Designing an antibody Fv against an ArsR family regulator

How can an antibody grip a surface where greasy helical side chains sit among acidic groups and exposed loop backbone? Covering the nonpolar parts is favorable, but each polar group buried with them gives up water and needs a new partner. The target posing this problem is an ArsR family transcriptional regulator from Cutibacterium granulosum.

Target sequence: MGKYEDQPDREAIRLVHVCRALGDPLRLEAAALLFEAGELRCGDLAKSLGVPLSTLSPHLKTLREAGVTSARKEGTTRWSSLRVDDLNARFPGLVTALVAERSDHS

Starting Fv: VH: QVQLQQSGAELARPGASVKLSCKATGYTFTKYSMQWVKQRPGQGMEWIGAIIIHIDHTRYTQKFKGKATLTADKSSSTAFMQLRSLASEDSAVYYCARTALRGGEFVLEYWGQGTTLTVSS VL: QAVVTQESALTTSPGETVTLTCRSSTGAVTEFNFANWVQEKPDHLFTGLIGGTNIRVPGVPARFSGSLIGDKAALTITGAQTEDEAIYFCALYIGNQWVFGGGTKLTVL

Predicted complex (target, then binder):
């Protein structure tokens, strides 16, 4: 069973923290990719974003600590996912708005 | 005009492999995900999996892991599904369908015409 | 394993309003299941009608509309036409996968 890295419980997620975490182009794109894919290895996410994993890692930490993403370690592999159910429960419409911006740019 | 043109009917022997194609025209191939669906008479529709073209990311239902392999060729705007270790249960019509995000919502907008696969001894 | 359930068959007449429903074994259907409706006509002709619960695919006639009614997704055909005789599949996005219903055969007499 994979171990989840520390993250706020659903009820502890605060909108201001989420908005600050998503207020960065790289983090916004990462969140949108995770929504579409469901879950990605962190290395694959970095490759898709066109940055080194060492560049992405602090951004994933920011997203995780705000409650936007979840991370689990399974053996040597670290997986990242968007906390869709938690964000939908706390802030209805937020996830839809997040990915609607990306859809409009495509 | 969006079109998904699938390859022609296939006849295969048990144990063989087949590669089905889905050629996309009328849109930017890499901007969308491609879904694959199986339809058997009287069995309804089964989702096999999806490929997110621009990141070459695939997902499969548990039932089709090890059975199906989804790939895409960006230069020819063609998605492929390979089915291995064919058995009579694999006889079906297989569809590709393009997904889009419309206002953040998933839409299965356009469908190919289907490819009939017959597996017989 | 999620199961999506639809009426097996419905009969209507030209000009009538008919509603098809789509239920999930996992709970109420919500906007986050992105309900899609797909029409199958003879010779495996599949046409996307509605996605994201209520978003009409470009070119689909306005008589087709989608909604959530109670715990179910619904496809409403307002003023059914004889050409609407077809099989209608519902697809729900559940657990990052598409799950299809068994289809509803709509007969227009």
């Amino acid at each position: 069973m994979g171990k989840y890295e520390d993250q706020p419980d659903r009820e502890a997620i605060r909108l201001v923290h989420v908005c600050r975490a998503l207020g960065d182009p790289l983090r916004l794109e990462a969140a949108a990719l995770l929504f579409e894919a469901g879950e990605l290895r962190c290395g694959d996410l970095a490759k898709s974003l066109g940055v080194p994993l060492s560049t992405l890692s602090p951004h994933l930490k920011t997203l995780r600590e705000a409650g936007v993403t979840s991370a689990r370690k399974e053996g040597t592999t670290r997986w990242s996912s968007l906390r869709v159910d938690d964000l939908n429960a706390r802030f209805p419409g937020l996830v839809t708005a997040l990915v609607a911006e990306r859809s409009d740019h495509s | 005009q969006v079109q998904l043109q699938q390859s022609g009917a296939e006849l295969a022997r048990p144990g063989a492999s087949v590669k089905l194609s889905c050629k996309a025209t009328g849109y930017t191939f890499t901007k969308y995900s491609m879904q694959w669906v199986k339809q058997r008479p009287g069995q309804g529709m089964e989702w096999i999996g999806a490929i997110i073209i621009h990141i070459d990311h695939t997902r499969y239902t548990q039932k089709f892991k090890g059975k199906a392999t989804l790939t895409a060729d960006k230069s020819s705007s063609t998605a492929f599904m390979q089915l291995r270790s064919l058995a009579s249960e694999d006889s079906a019509v297989y569809y590709c369908a393009r997904t889009a995000l419309r206002g953040g919502e998933f839409v299965l907008e356009y469908w190919g015409q289907g490819t009939t696969l017959t597996v017989s001894s | 394993q999620a199961v999506v359930t639809q009426e097996s068959a419905l009969t209507t007449s030209p000009g009538e309003t008919v509603t098809l429903t789509c239920r999930s074994s996992t709970g109420a259907v919500t906007e986050f299941n992105f309900a899609n409706w797909v029409q199958e006509k003879p010779d495996h002709l599949f046409t996307g009608l509605i996605g994201g619960t209520n978003i009409r695919v470009p070119g689909v006639p306005a008589r087709f509309s989608g909604s959530l009614i109670g715990d179910k997704a619904a496809l409403t055909i307002t003023g059914a036409q004889t050409e609407d005789e077809a099989i209608y599949f519902c697809a729900l996005y559940i657990g990052n996968q598409w799950v299809f219903g068994g289809g509803t055969k709509l007969t227009v007499l």

All structures and effects on binding here come from computation, with nothing measured in the laboratory. Binder residues are marked VH or VL and numbered sequentially along each chain. Each variant is built on the baseline, the best design up to that point.

Q: VH L101 in CDR-H3 packs against target E36 and hydrogen-bonds through its backbone to target S103, while VL F32 in CDR-L1 rests on target N88. What do VH L101A and VL F32D do together?

A: The pair is predicted to be strongly deleterious, and no reliable binding pose emerges. Both mutations remove a large nonpolar side chain, which probably costs packing, but their effects cannot be separated here.

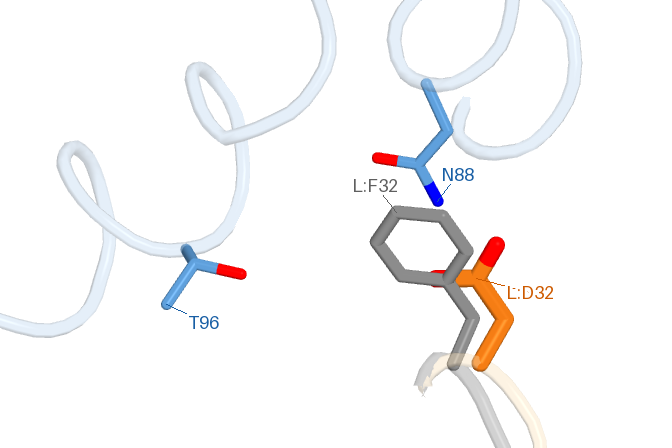
VL F32D laid onto the earlier pose near target N88 and T96, with the old side chain gray, the new one orange and target residues blue. In every panel, a dashed line is a polar contact in that particular model; the discussion ignores those that don't recur across predictions.

Q: VH G103 in CDR-H3 only grazes target T96 and A100. What follows from VH G103L?

A: Predicted affinity decreases sharply. The variant cannot be placed on the target with confidence, so no contacts are available to explain why.

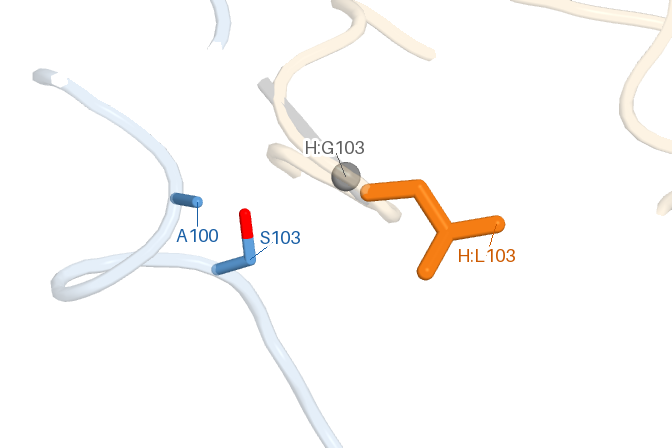
VH G103L with target A100 and S103.

Q: VH H54 in CDR-H2 hydrogen-bonds to target R102. How does VH H54F fare?

A: It is predicted to be very harmful, leaving the pose uncertain. Phenylalanine keeps a ring but lacks hydrogen-bonding groups, which suggests that this spot needs a polar side chain.

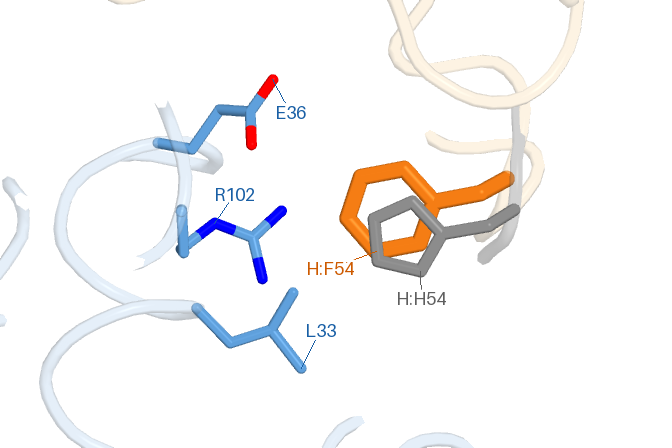
VH H54F with target L33, E36 and R102.

Q: What if that histidine, the partner of target R102, undergoes VH H54R instead?

A: This is predicted to boost binding, and it becomes the baseline. The arginine forms a salt bridge with target E36, and the charge pairing probably drives the gain. VH S33 also hydrogen-bonds to E36, while VH L101 trades its contacts with target E36 and S103 for packing on V99.

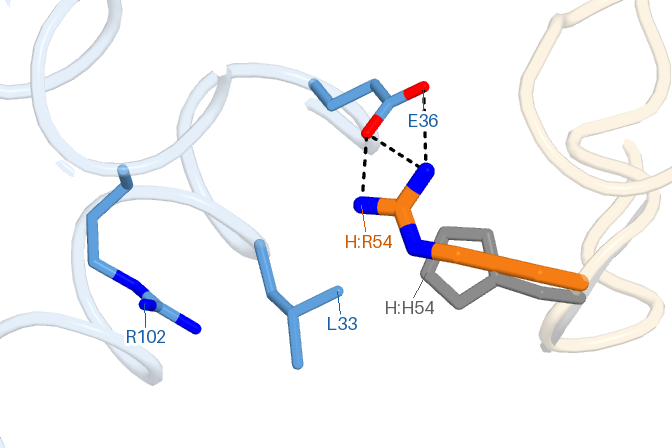
VH H54R with target L33, E36 and R102.

Q: VH I52 in CDR-H2 lies against target E36 and A37, and VL F32 against target N88. What comes of combining VH I52L with VL F32Y?

A: Predicted affinity increases, and both mutations carry forward. The leucine covers the same residues, while the tyrosine keeps N88 and adds a hydrogen bond to the backbone of target G93. Elsewhere, VH Y32 engages target D104, VH L101 packs on target S103, and VH S33 loses its bond. The added hydroxyl plausibly helps, but neither mutation can be credited alone.

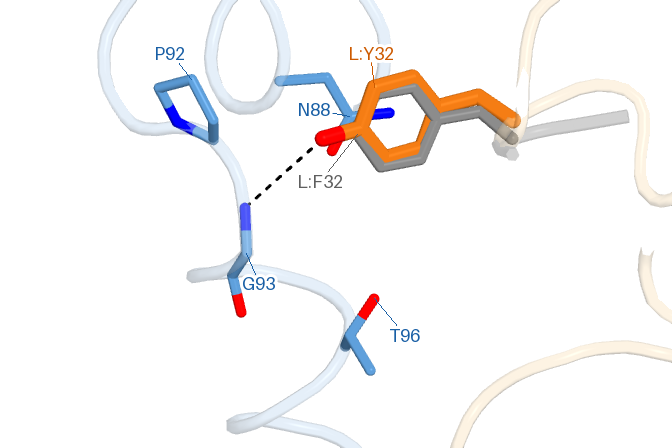
VL F32Y with target N88, P92, G93 and T96.

Q: VH F106 in CDR-H3 packs against target F35. What is the effect of VH F106I?

A: It is predicted to diminish binding greatly, and no dependable pose remains. Isoleucine is also hydrophobic, so the likely problem is shape: a branched chain may fit F35 less well than a flat ring.

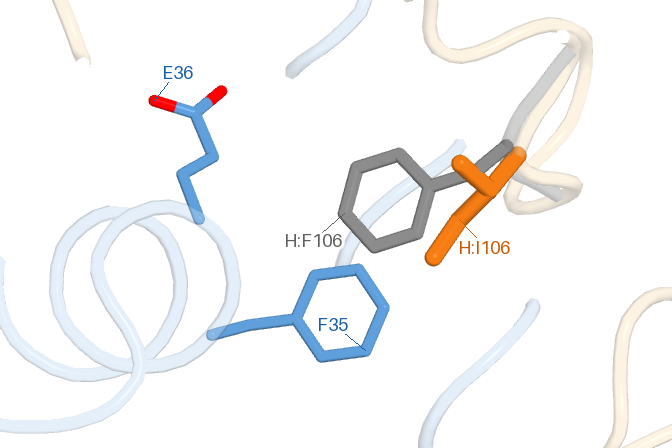
VH F106I with target F35 and E36.

Q: VH K31 in CDR-H1 forms a salt bridge with target D104, and VH L52 covers target E36 and A37. What happens with VH K31R plus VH L52N?

A: The combination is predicted to be highly deleterious, with no trustworthy pose. Arginine preserves the charge, whereas asparagine makes a packing position polar, so L52N is the likelier cause, though it is not isolated.

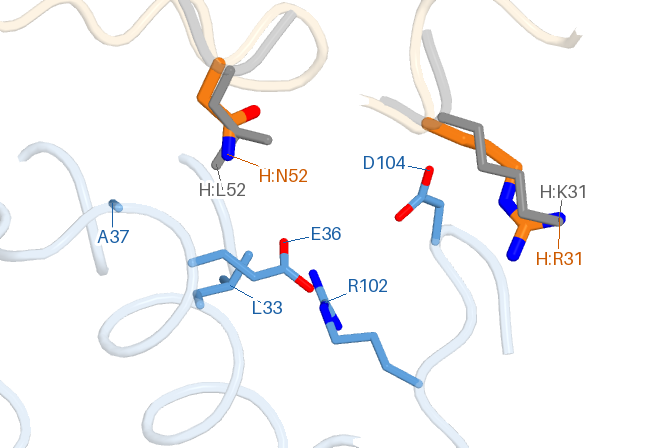
VH L52N and VH K31R with target L33, E36, A37, R102 and D104.

Q: VH E105 in CDR-H3 has no lasting contact with the target. What does VH E105R do?

A: The charge reversal is predicted to be beneficial and joins the baseline. Contacts do not explain this: the arginine finds no steady partner, and VH K31 and VH Y32 both let go of target D104. A more positive loop may suit a site bearing the acidic E36, E39 and D104.

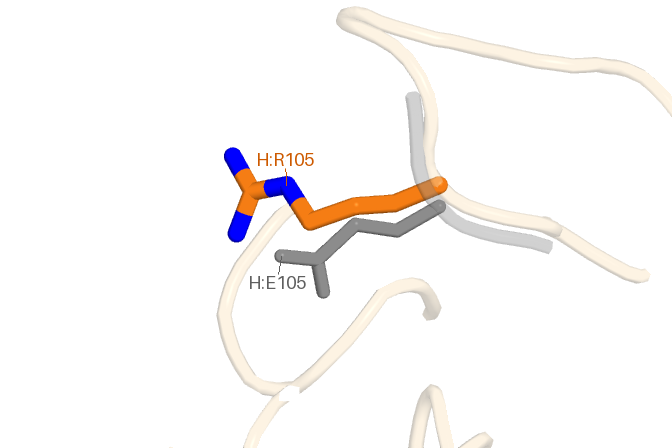
VH E105R, with no target residue close enough to be drawn.

Q: VL N96 in CDR-L3 just brushes target G38. How does VL N96D compare?

A: It is predicted to be neutral, so the baseline stands. The aspartate touches G38 just as lightly, and VH L101 gains packing on target F35. This position seems too peripheral for the added charge to matter.

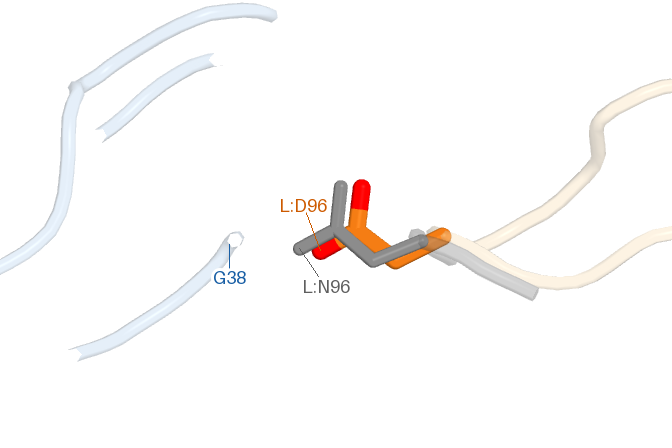
VL N96D with target G38.

Q: VL Y32 rests on target N88 and bonds to the backbone of target G93. What results from VL Y32G?

A: Predicted affinity decreases. Glycine makes a backbone hydrogen bond to N88, but the ring's packing and the G93 bond are gone. VH I55 also leaves target L33 and S48, and VH L101 leaves target E36. New contacts from VH Y32 to target D104 and VH R59 to target A37 apparently do not compensate.

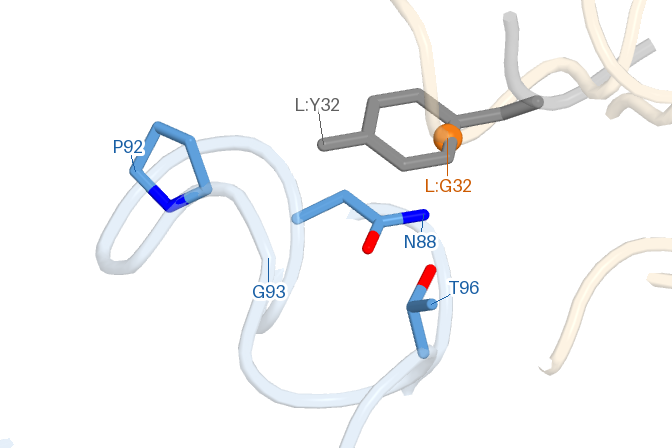
VL Y32G with target N88, P92, G93 and T96.

Q: VH R102 in CDR-H3 has no steady target partner, while VL Y32 contacts target N88 and G93. What about VH R102P with VL Y32F?

A: Together they are predicted to be severely harmful, and the pose becomes unreliable. Proline may distort the loop, and phenylalanine cannot bond to G93. Earlier designs held a pose with VL F32, which points tentatively to the proline.

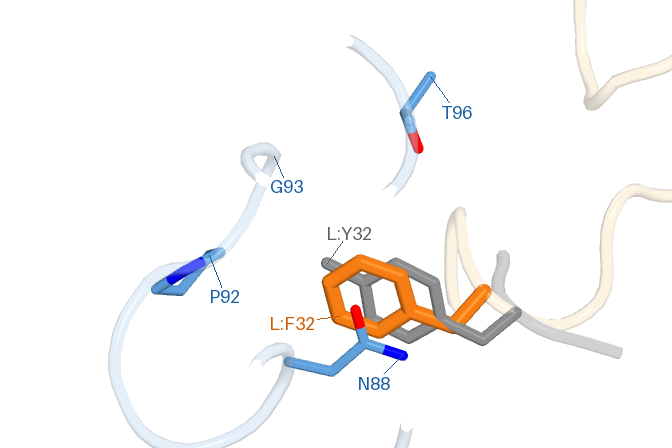
VL Y32F with target N88, P92, G93 and T96.

Q: VH G103 still only skims target T96 and A100. What does VH G103W bring?

A: It is predicted to be harmless but no improvement, and is not kept. The tryptophan packs on target H105 and makes a backbone-to-backbone hydrogen bond with target D104, which VH K31 and VH Y32 also regain. Size alone therefore seems not to explain the leucine result, although the baseline has changed since then.

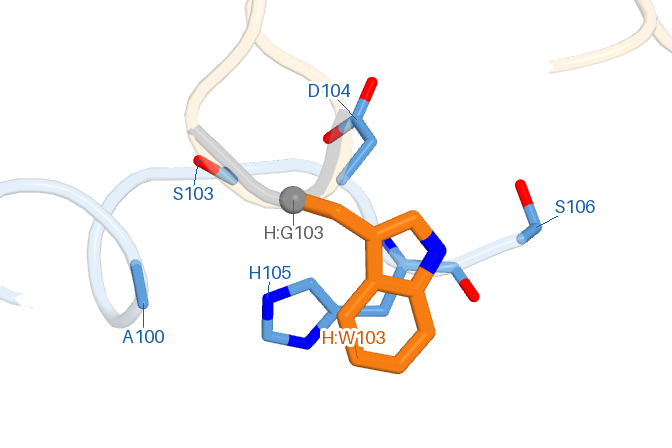
VH G103W with target A100, S103, D104, H105 and S106.

Q: VH K31 now lacks a steady target contact. What does VH K31R do by itself?

A: Predicted affinity is essentially unchanged, and lysine stays. The arginine grazes target D104, VH Y32 engages target D104 and S106, and VH L101 loses target V99. This tolerance adds to the suspicion that VH L52N caused the earlier loss.

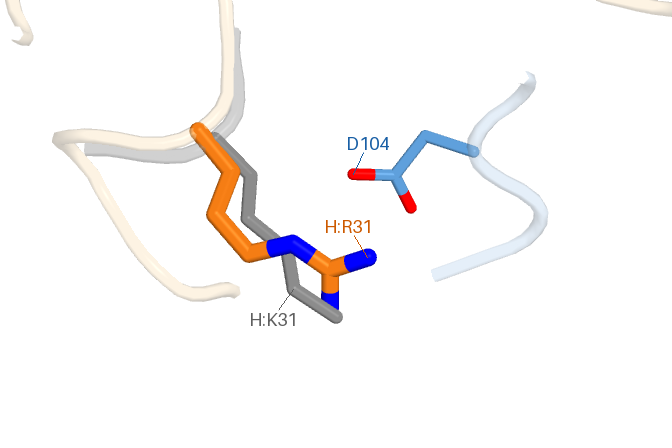
VH K31R with target D104.

Q: VL F34 in CDR-L1 packs against target F35. What is the outcome of VL F34Y?

A: The mutation is predicted to be helpful and enters the baseline. The ring still meets F35, with no hydrogen bond to the target seen for its hydroxyl. The new contacts involve target H105, which bonds to the VH K31 backbone and packs against VH Y32 and VH A100. The benefit may be indirect, through a better seating of the target's tail.

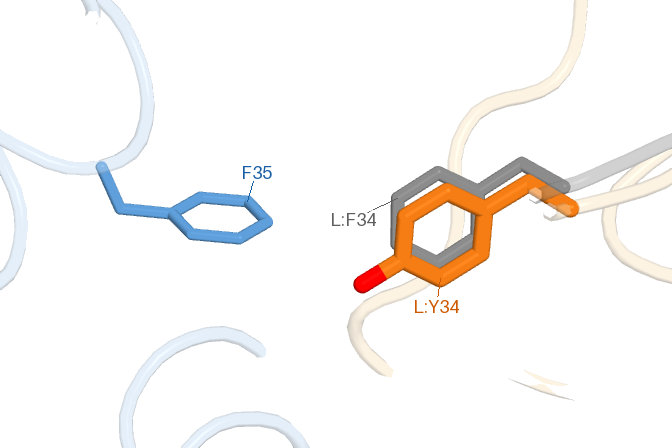
VL F34Y with target F35.

Q: VH L52 lies over target E36 and A37. How does VH L52K perform?

A: A large decrease in affinity is predicted. The lysine packs on E36 and forms a salt bridge with it, but A37 is released and VH R54 loses its own bridge. VH K31 and VH Y32 also lose target H105. The lysine seems to compete for an acid that already has a partner, while giving up nonpolar packing.

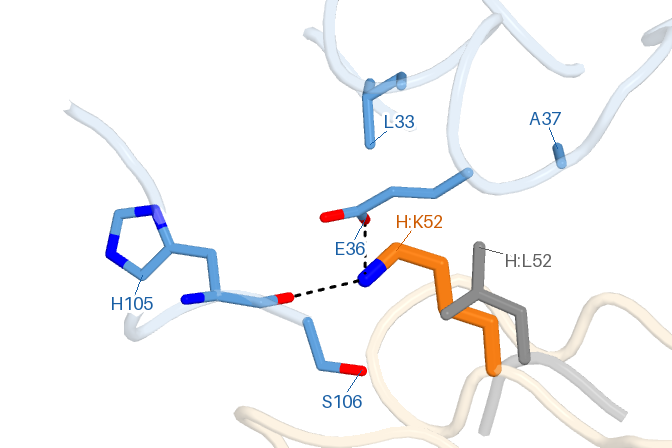
VH L52K with target L33, E36, A37, H105 and S106.

Q: VH F106 continues to pack on target F35. What changes with VH F106H?

A: The effect is predicted to be neutral, and phenylalanine is retained. Histidine still packs on F35, though VH I55 loses target S48 and VH R102 loses its bond to the target S106 backbone. Set beside the isoleucine variant, this suggests that a flat ring matters more than hydrophobicity.

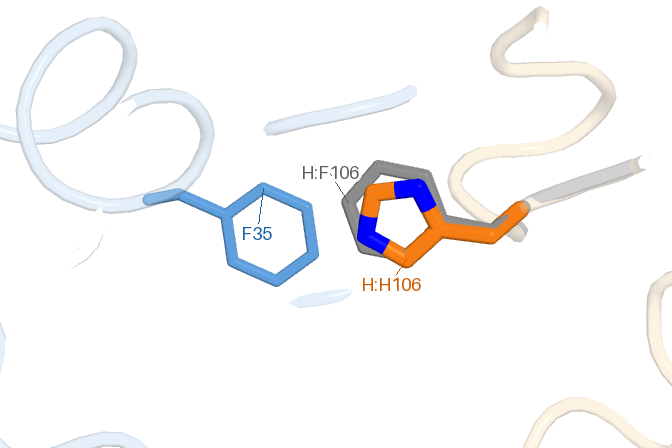
VH F106H with target F35.

Q: VH L101 now packs on target E36, V99, S103 and H105, and its backbone hydrogen-bonds to H105. What does VH L101A do alone?

A: It is predicted to diminish binding severely. The alanine keeps only a faint contact with S103, and VH K31, VH Y32 and VH A100 all lose H105. The leucine appears to anchor the target's tail, and its removal may also have contributed to the first variant's loss.

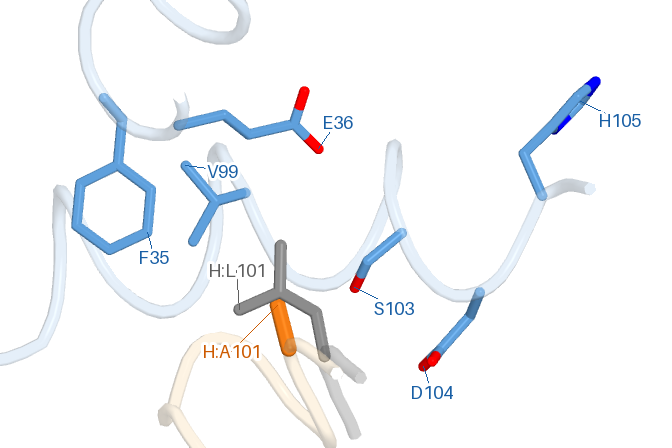
VH L101A with target F35, E36, V99, S103, D104 and H105.

The best design carries VH I52L, H54R and E105R with VL F32Y and F34Y. It has a confidently modelled interface and is predicted to bind far better than the starting Fv.

Final Fv: VH: QVQLQQSGAELARPGASVKLSCKATGYTFTKYSMQWVKQRPGQGMEWIGAILIRIDHTRYTQKFKGKATLTADKSSSTAFMQLRSLASEDSAVYYCARTALRGGRFVLEYWGQGTTLTVSS VL: QAVVTQESALTTSPGETVTLTCRSSTGAVTEYNYANWVQEKPDHLFTGLIGGTNIRVPGVPARFSGSLIGDKAALTITGAQTEDEAIYFCALYIGNQWVFGGGTKLTVL

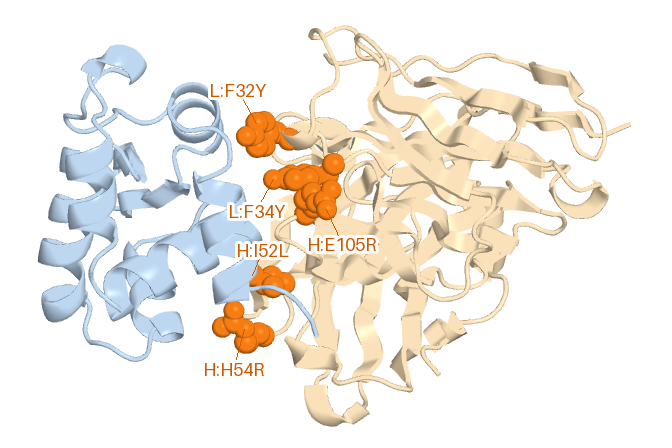
The whole final complex, with the target pale blue, the binder pale orange and the side chains that differ from the start as orange spheres.

For this target, the predictions favor an arginine at VH 54 to pair with target E36, beside a nonpolar residue at VH 52 covering E36 and A37. VH I55 and VH H57 extend that patch toward target L33, L40 and S48. Target F35 is best met by rings, with phenylalanine or histidine at VH 106 and tyrosine at VL 34. A tyrosine at VL 32 spans target N88 and G93. Leucine at VH 101 packs between target E36, V99 and the tail, while the surrounding CDR-H3 residues hydrogen-bond to target D104 through S106. Arginine is preferred over glutamate at VH 105, even without a direct contact.

The predictions disfavor trimming VH L101 or VL Y32, placing lysine (and probably asparagine) at VH 52, and using phenylalanine at VH 54, leucine at VH 103 or isoleucine at VH 106. Proline at VH 102 is also suspect.